Scientist: The target is protein ApaG from Chromobacterium violaceum: MADKLYQMEVQAEPQYVAEQSSVANDVYVFAYRVRITNTGSEPAQLISRHWIITDANQQVQEVRGMGVVGEQPHLDPGQVFEYSSAAHITTPYGSMKGAYQMMADDGRRFEASIPEMTLVAPRVLH

The starting nanobody, numbered sequentially along its chain, is: EVQLLESGGGEVQPGGSLRLSCAASGFTISTSIMSWYRQAPGKQREWVSVILPGGSTWYAESVKGRFTISRDNAKNTLYLQMSSLRAEDTAVYYCAKYRPLSPYNPVPEELYWGQGTLVTVKP

Here is the predicted structure of the unmutated complex.
Amino acid sequence: MADKLYQMEVQAEPQYVAEQSSVANDVYVFAYRVRITNTGSEPAQLISRHWIITDANQQVQEVRGMGVVGEQPHLDPGQVFEYSSAAHITTPYGSMKGAYQMMADDGRRFEASIPEMTLVAPRVLH
Amino acid sequence: EVQLLESGGGEVQPGGSLRLSCAASGFTISTSIMSWYRQAPGKQREWVSVILPGGSTWYAESVKGRFTISRDNAKNTLYLQMSSLRAEDTAVYYCAKYRPLSPYNPVPEELYWGQGTLVTVKP
Repeated sequence: MADKLYQMEVQAEPQYVAEQSSVANDVYVFAYRVRITNTGSEPAQLISRHWIITDANQQVQEVRGMGVVGEQPHLDPGQVFEYSSAAHITTPYGSMKGAYQMMADDGRRFEASIPEMTLVAPRVLH
Repeated sequence: EVQLLESGGGEVQPGGSLRLSCAASGFTISTSIMSWYRQAPGKQREWVSVILPGGSTWYAESVKGRFTISRDNAKNTLYLQMSSLRAEDTAVYYCAKYRPLSPYNPVPEELYWGQGTLVTVKP
């Protein structure tokens, strides 16, 4: 019996945005891009997102929301969805990781893990 | 008030080129994260490209090497130069700005959108 496979591959990459950041106010902004590929056998829809953000003081924030960038993308096997967005932390370094909550067309719920992004603001001289 | 006004859409033959413009008002694009999205008939909206304030650019794989995002800070205008156009590039193209960050939500994945401009690549 061939088993169904419920799986997404997620790639995520950050970049510091100095022009939106304020060291004086402890705001460090990062743009990030995400590429989601359905590497499983079943068509599925992204329903919601869960981000876990850890700052340099090991303080953790969790953010949950429906969809990504106003969309709940549906992906057939082999299909790719990409988006970009932004986040901020209150220390010059930290990390982001998480998961997307997926619903396969057959009703099966599963998660797509988001690999950890290390967030590092370049050192500002003076 | 944030306003984004796209223009430059039209019909073009396969292999052709087109430049889209997005006139921005109510904010300064040179210090903003600006992006293009597109939506083909019957499909979900998909990301095309982003330009960061420092000038770094990212592109979706489907358009990399064919599209170039840029801006003119003096005109407060974002551009998308499209070349080597294909039938699958037919879509409404939207200019988008990331919303201001909030101290209570470190990942505000909401955008301001323009009205869109239609690009049709004829078969």

Colleague: Every structure and binding effect here is a computer prediction rather than a measurement.

Scientist: Does L to T at position 101 impair the nanobody's binding?

Colleague: Yes, predicted binding is impaired. In the binder's CDR3 loop, L101 rests against target V29 and H88. Threonine makes a backbone hydrogen bond to H88 but gives up that packing, and binder Y98 loses its hold on target S84. The smaller, more polar residue probably covers this patch poorly. The starting design stays as our template, the best so far.

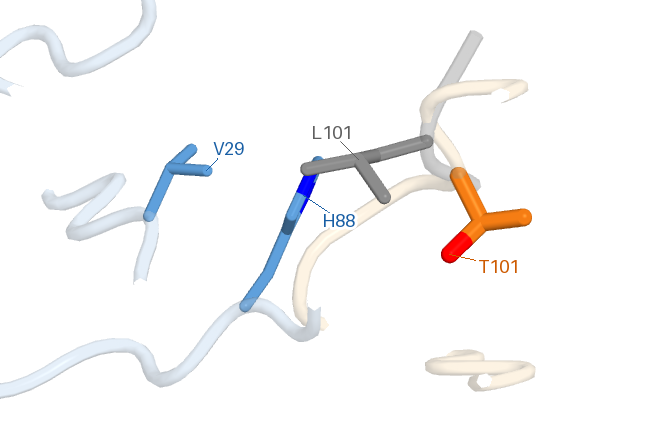
L to T at position 101 near target V29 and H88, with the old side chain gray, the new one orange and target residues blue. Each close-up shows one of several predicted models, with close polar atoms joined by dashes; the discussion ignores those that don't recur across predictions.

Scientist: Would the mutant with P to R at position 53 outcompete the template?

Colleague: No, it is predicted to lose by a wide margin. P53, in CDR2, lies against target V17 and E19. With arginine, the binder has no reliable placement, so I can only infer that a long, charged residue suits this spot less than a compact ring.

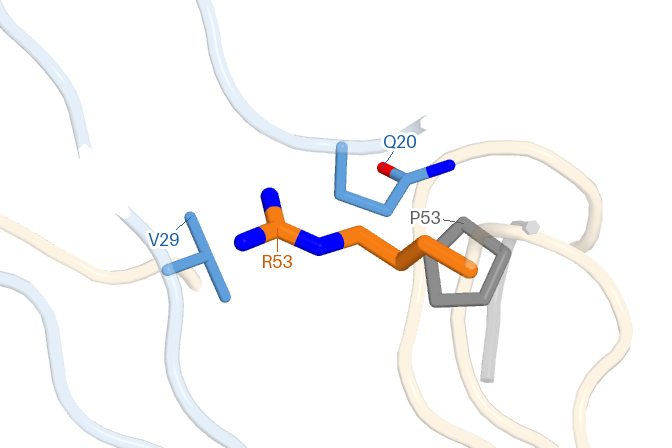
P to R at position 53 near target Q20 and V29, with the old binder laid onto the new pose.

Scientist: Where does L to S at position 101 stand relative to the template?

Colleague: Behind it in predicted binding. Serine touches target H88 and hydrogen-bonds to it, but no longer reaches V29. As with threonine, a polar contact seems a poor trade for that hydrophobic one.

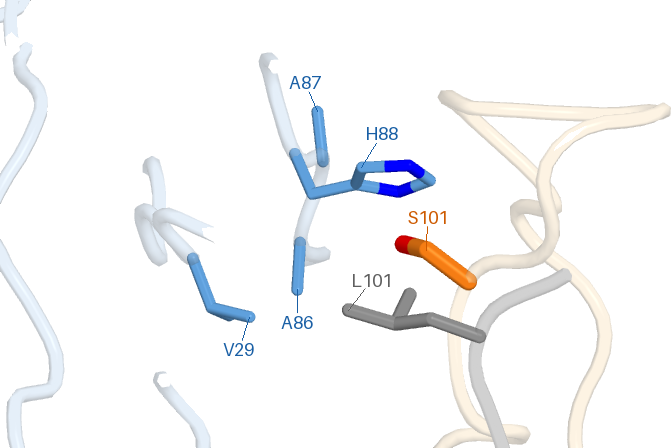
L to S at position 101, with target V29, A86, A87 and H88.

Scientist: Before I order Y to F at position 98 with S to T at position 102, does the pair hurt binding?

Colleague: No, it is predicted to be essentially neutral, so the template stays. Both changes are in CDR3. Phenylalanine lacks the tyrosine hydroxyl and drops the hydrogen bonds to target S84 and S85, though it still leans on S85. T102 loses the backbone bond to target H88. New packing by binder T31 and I33 may compensate.

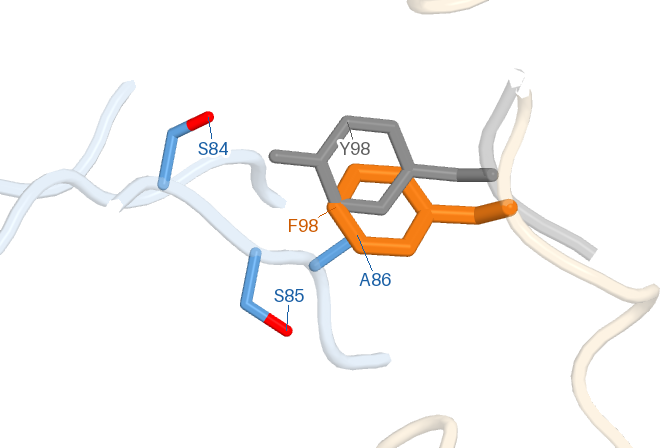
Y to F at position 98, with target S84, S85 and A86.

Scientist: Does V to M at position 107 reduce affinity?

Colleague: No, predicted affinity stays about the same. V107 in CDR3 sits in a hydrophobic patch formed by target Y32, W51, I53 and V63. Flexible methionine keeps these partners and also reaches A87 and M96, while binder R45 loses its salt bridge to target E71. With no net gain, valine stays.

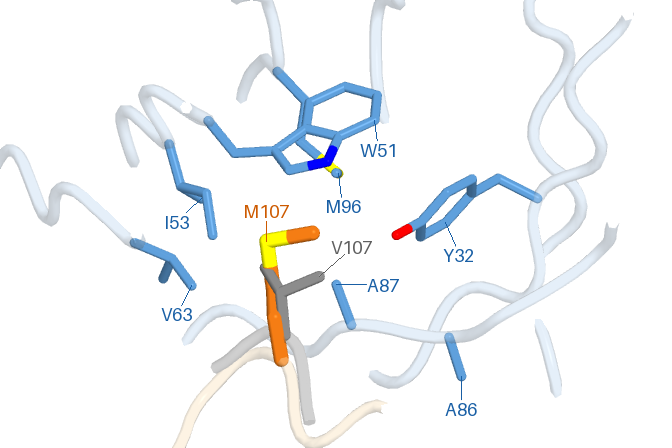
V to M at position 107, with target Y32, W51, I53, V63, A87 and M96.

Scientist: Is I to Y at position 33, together with P to R at position 53, bad news for binding?

Colleague: Yes, very bad news in the prediction. I33 in CDR1 only grazes target V17, A31 and A86, and the mutant cannot be placed with confidence. R53 already does similar damage alone, so this says little about the tyrosine.

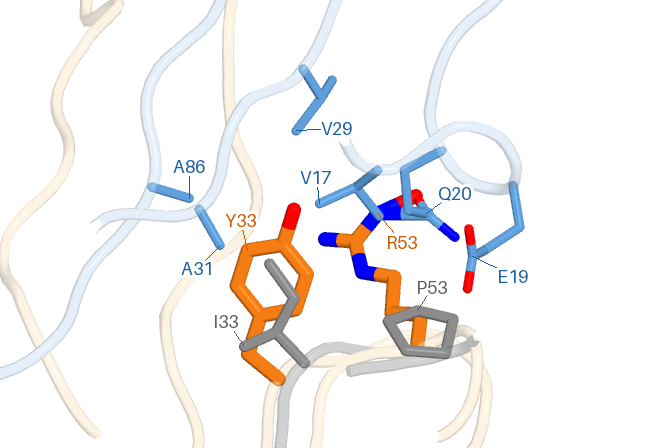
I to Y at position 33 and P to R at position 53, with target V17, E19, Q20, V29, A31 and A86.

Scientist: Does W to V at position 58 impair binding?

Colleague: Yes, modelled binding is severely impaired. The broad ring of W58 in CDR2 spreads across target Q15, A31, Y32 and R33. Valine is probably too small to cover that strand surface, and no trustworthy bound arrangement emerges.

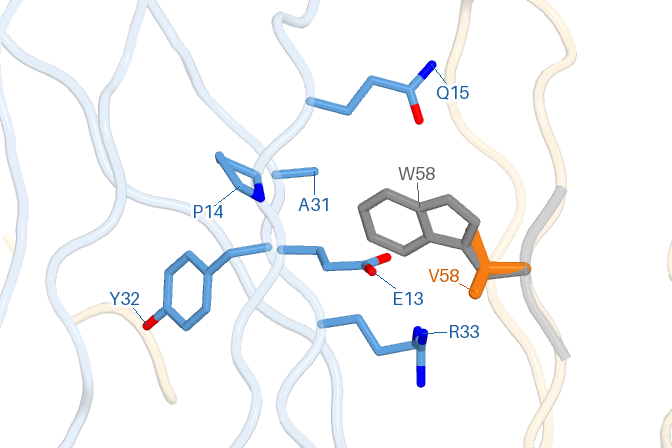
W to V at position 58, with target Q15, A31, Y32 and R33.

Scientist: Would L to P at position 101 outcompete the template?

Colleague: Yes, the prediction is that it would. Proline keeps leucine's contacts with target V29 and H88 and adds A86 and A87, although some contacts go elsewhere, including binder Y37 against target V69. Its ring offers a nonpolar surface and may also steady the loop. This mutant becomes the template.

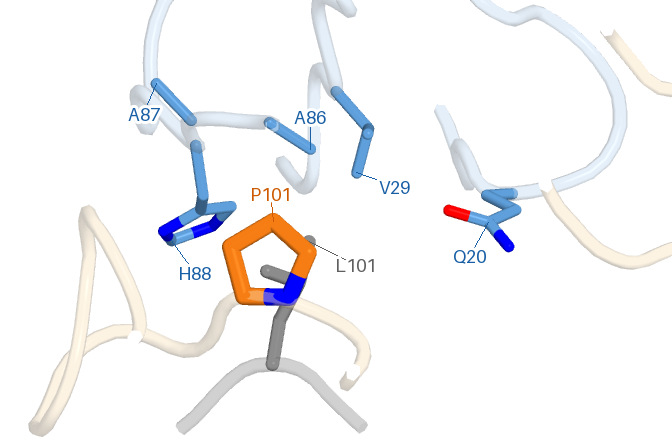
L to P at position 101, with target V29, A86, A87 and H88.

Scientist: Where does W to N at position 58 stand against that template?

Colleague: Far behind in predicted binding. Asparagine hydrogen-bonds to target R33, but tryptophan's packing across Q15, A31, Y32, R33 and S84 disappears. Taken with valine, this suggests that the site needs broad coverage.

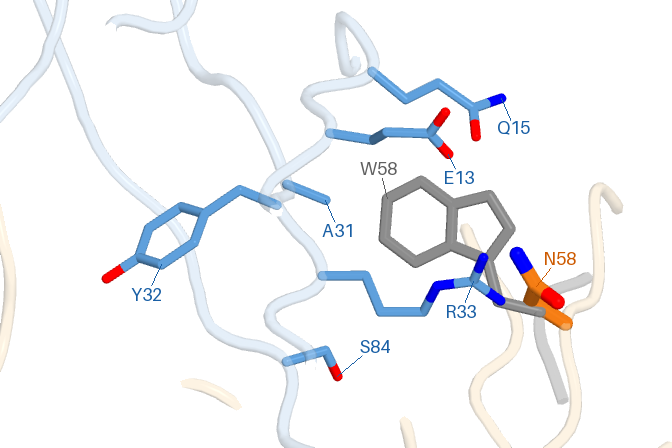
W to N at position 58, with target Q15, A31, Y32, R33 and S84.

Scientist: Before V to H at position 50 goes on the order sheet, does it hurt binding?

Colleague: Yes, predicted binding suffers. V50 in CDR2 just brushes target S84. Histidine gains a hydrogen bond there, but binder L52 and W58 both lose target A31, and binder S56 loses its bond to target Q15. The larger ring may unsettle its neighbours.

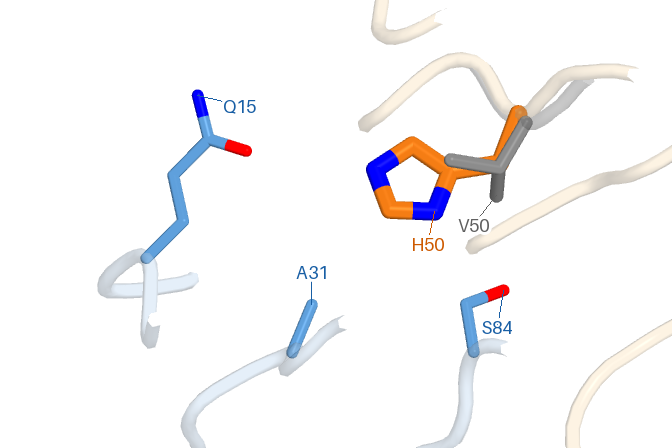
V to H at position 50, with target Q15, A31 and S84.

Scientist: Does W to L at position 58, with E to D at position 109, reduce affinity?

Colleague: Yes, computed affinity falls sharply. Leucine hardly reaches target Q15 and R33. In CDR3, D109 keeps glutamate's salt bridge to target R49 and adds backbone bonds to V69 and G70. Given the other changes at 58, I suspect the missing tryptophan, but the pair doesn't separate the effects.

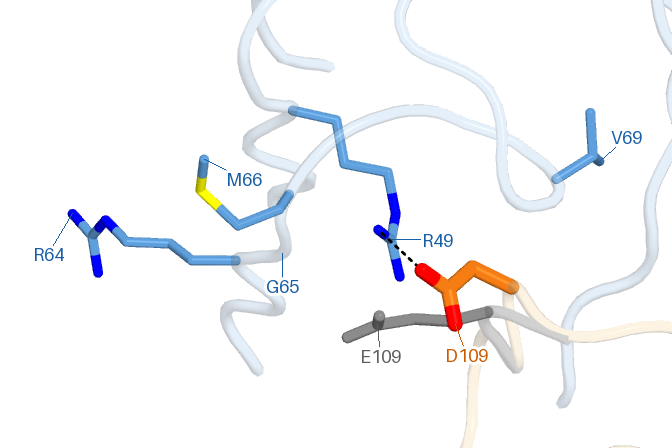
E to D at position 109, with target R49, G65, M66 and V69.

Scientist: Is E to V at position 109 bad news?

Colleague: No, it is predicted to be neither good nor bad. The salt bridge to target R49 goes, but valine nestles against R49, V68 and V69. Nonpolar contact apparently makes up for the charge pair. The template keeps E109.

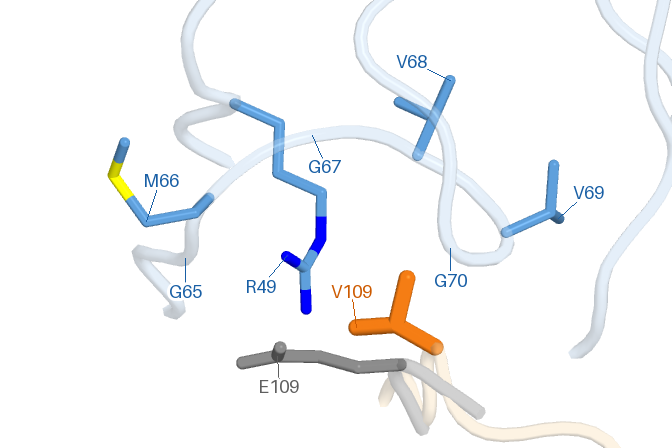
E to V at position 109, with target R49, V68 and V69.

Scientist: Does V to L at position 107 impair binding?

Colleague: Yes, predicted binding is badly impaired. In this template valine touches target Y32, I53 and V63, whereas leucine keeps only V63. Methionine is tolerated in the starting design, so shape seems more at issue than size: leucine's branched end may not fit where an unbranched chain can bend.

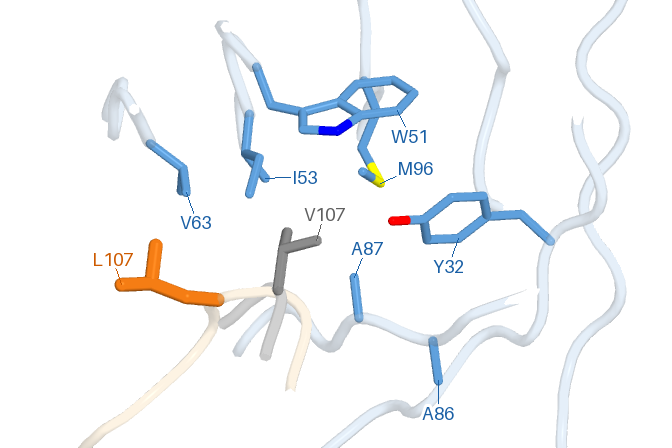
V to L at position 107, with target Y32, W51, I53 and V63.

Scientist: Would P to Y at position 53, plus Y to N at position 98, outcompete the template?

Colleague: No, it is expected to lose. Y53 keeps target E19 but trades V17 for Q20. The short N98 only skims target S84, S85 and A86, without tyrosine's hydrogen bonds to S84. Either change could be responsible.

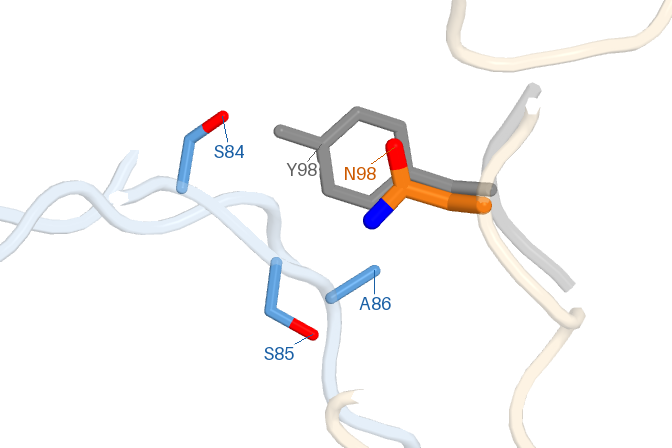
Y to N at position 98, with target S84, S85 and A86.

Scientist: Where does P to V at position 101 stand?

Colleague: Behind the template in modelled binding. Valine holds target A87 and H88 but lets go of V29 and A86. Being nonpolar is apparently not enough, and like threonine and serine it misses V29.

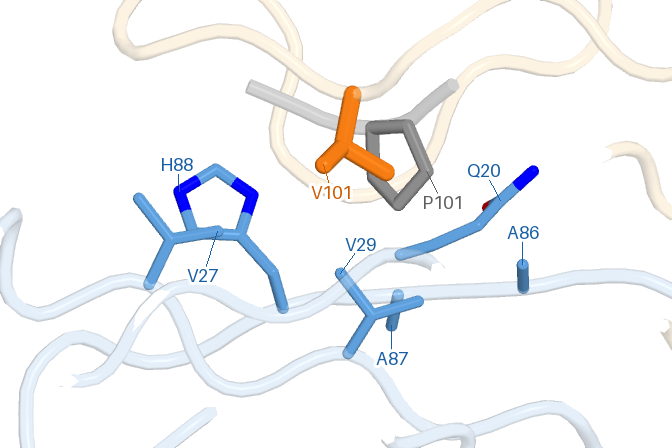
P to V at position 101, with target V29, A86, A87 and H88.

Scientist: Before I order S to N at position 32 with S to Y at position 102, do they hurt binding?

Colleague: Yes, binding is predicted to suffer. In CDR1, N32 turns a faint contact with target Q20 into a hydrogen bond, but neighbouring binder I33 loses its packing there. Y102 gives up the backbone bond to target H88 and scarcely touches it. I can't assign the loss to one change.

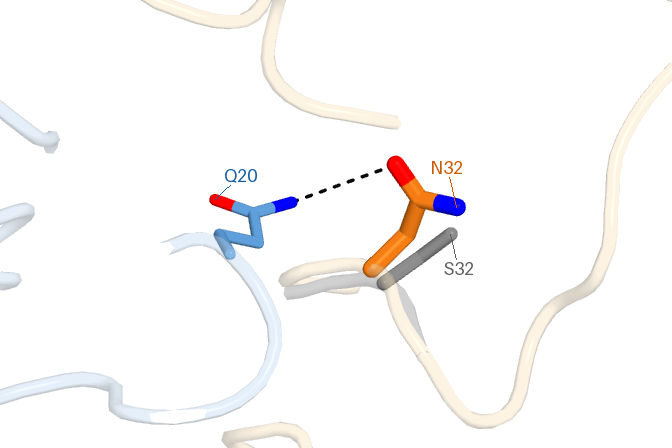
S to N at position 32, with target Q20.

Scientist: Does Y to Q at position 98, with P to L at position 101, reduce affinity?

Colleague: No, it raises predicted affinity. Q98 gives up the hydrogen bonds to target S84 and lies along S85 and A86, while L101 keeps all of proline's partners. Binder V50 now meets target S84, and binder E109 gains a backbone bond to target V69. The interface may settle better, though this mutant alone cannot say which change helps. Both enter the template.

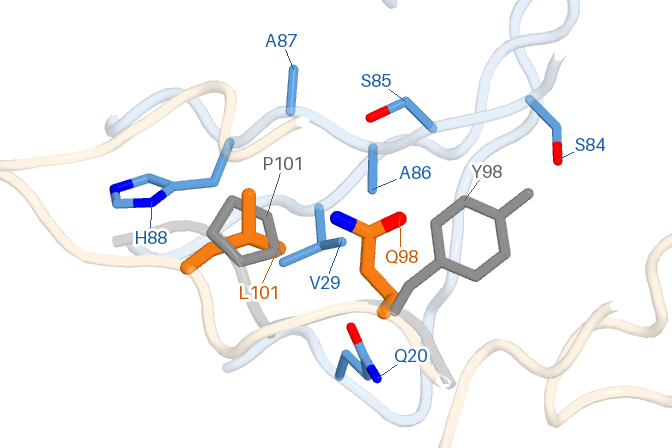
Y to Q at position 98 and P to L at position 101, with target V29 and S84 through H88.

Scientist: Is Q to Y at position 98, with S to T at position 102, bad news?

Colleague: Yes, predicted binding is much worse. Tyrosine keeps target S85 and A86 and adds Q20, and T102 gains a backbone bond to target H88. However, binder I33, R45 and W47 lose packing against target Q20, E71 and S84, respectively. These contacts don't readily explain so large a drop, or show which change causes it.

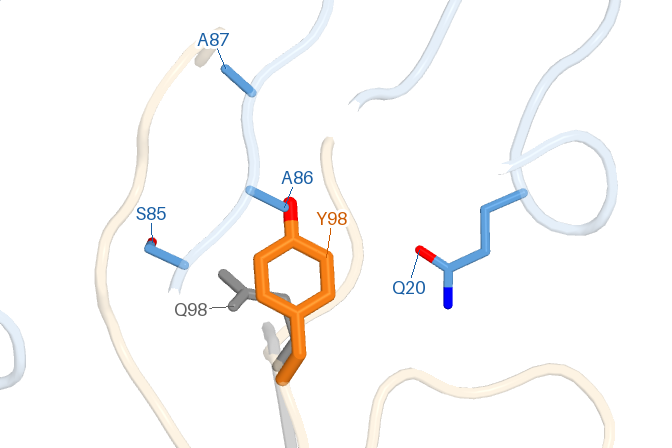
Q to Y at position 98, with target Q20, S85, A86 and A87.

Scientist: With Q98 in place, does L to P at position 101 impair binding?

Colleague: No, it improves predicted binding, and proline joins the template. Both residues touch target V29, A86, A87 and H88, so contacts don't explain the gain. Proline restricts the backbone and may hold CDR3 closer to its bound shape.

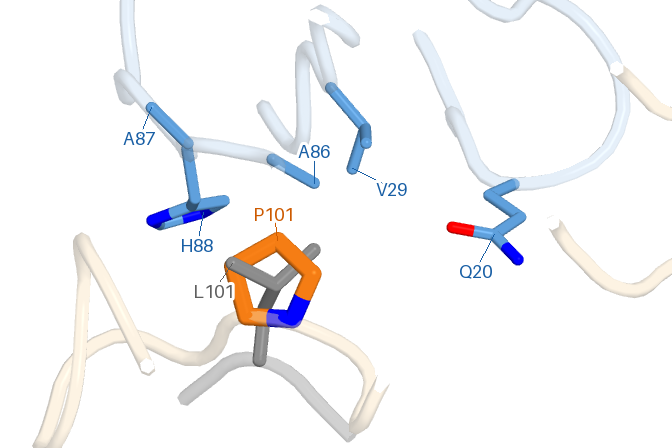
L to P at position 101, with target Q20, V29, A86, A87 and H88.

Scientist: Which design is best overall?

Colleague: This last template, which carries Y to Q at position 98 and L to P at position 101: EVQLLESGGGEVQPGGSLRLSCAASGFTISTSIMSWYRQAPGKQREWVSVILPGGSTWYAESVKGRFTISRDNAKNTLYLQMSSLRAEDTAVYYCAKQRPPSPYNPVPEELYWGQGTLVTVKP

It is predicted to bind far better than the start, with a confidently modelled interface. Only Q98 separates it from the earlier P101 template, so glutamine appears to contribute in its own right.

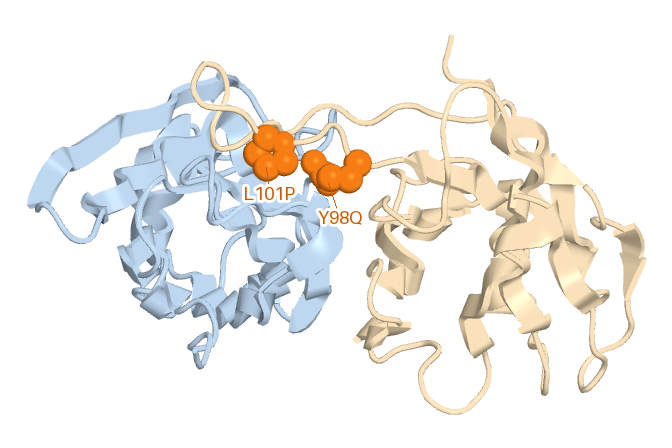
The final complex, with the target pale blue, the binder pale orange and the changed side chains, Q98 and P101, as orange spheres.

Scientist: So what does this target want from a binder?

Colleague: The predictions favor close packing along its strands. In CDR3, that means glutamine at 98 beside target S85 and A86, proline at 101 against target V29 and A86 through H88, and valine at 107 in the hydrophobic patch, where methionine also looks tolerable. Position 109 can meet target R49 with either glutamate or valine.

In CDR2, they favor a broad tryptophan at 58 over target Q15 and A31 through R33, a compact proline at 53 against target V17 and E19, and a small valine at 50. The binder's framework also takes part, with R45 pairing with target E71 and W47 covering target E82 through S84, though neither is varied here.

They argue against smaller residues at 58, arginine at 53, histidine at 50, leucine at 107, and serine, threonine or valine at 101. On this surface, a new hydrogen bond is seldom predicted to repay lost packing.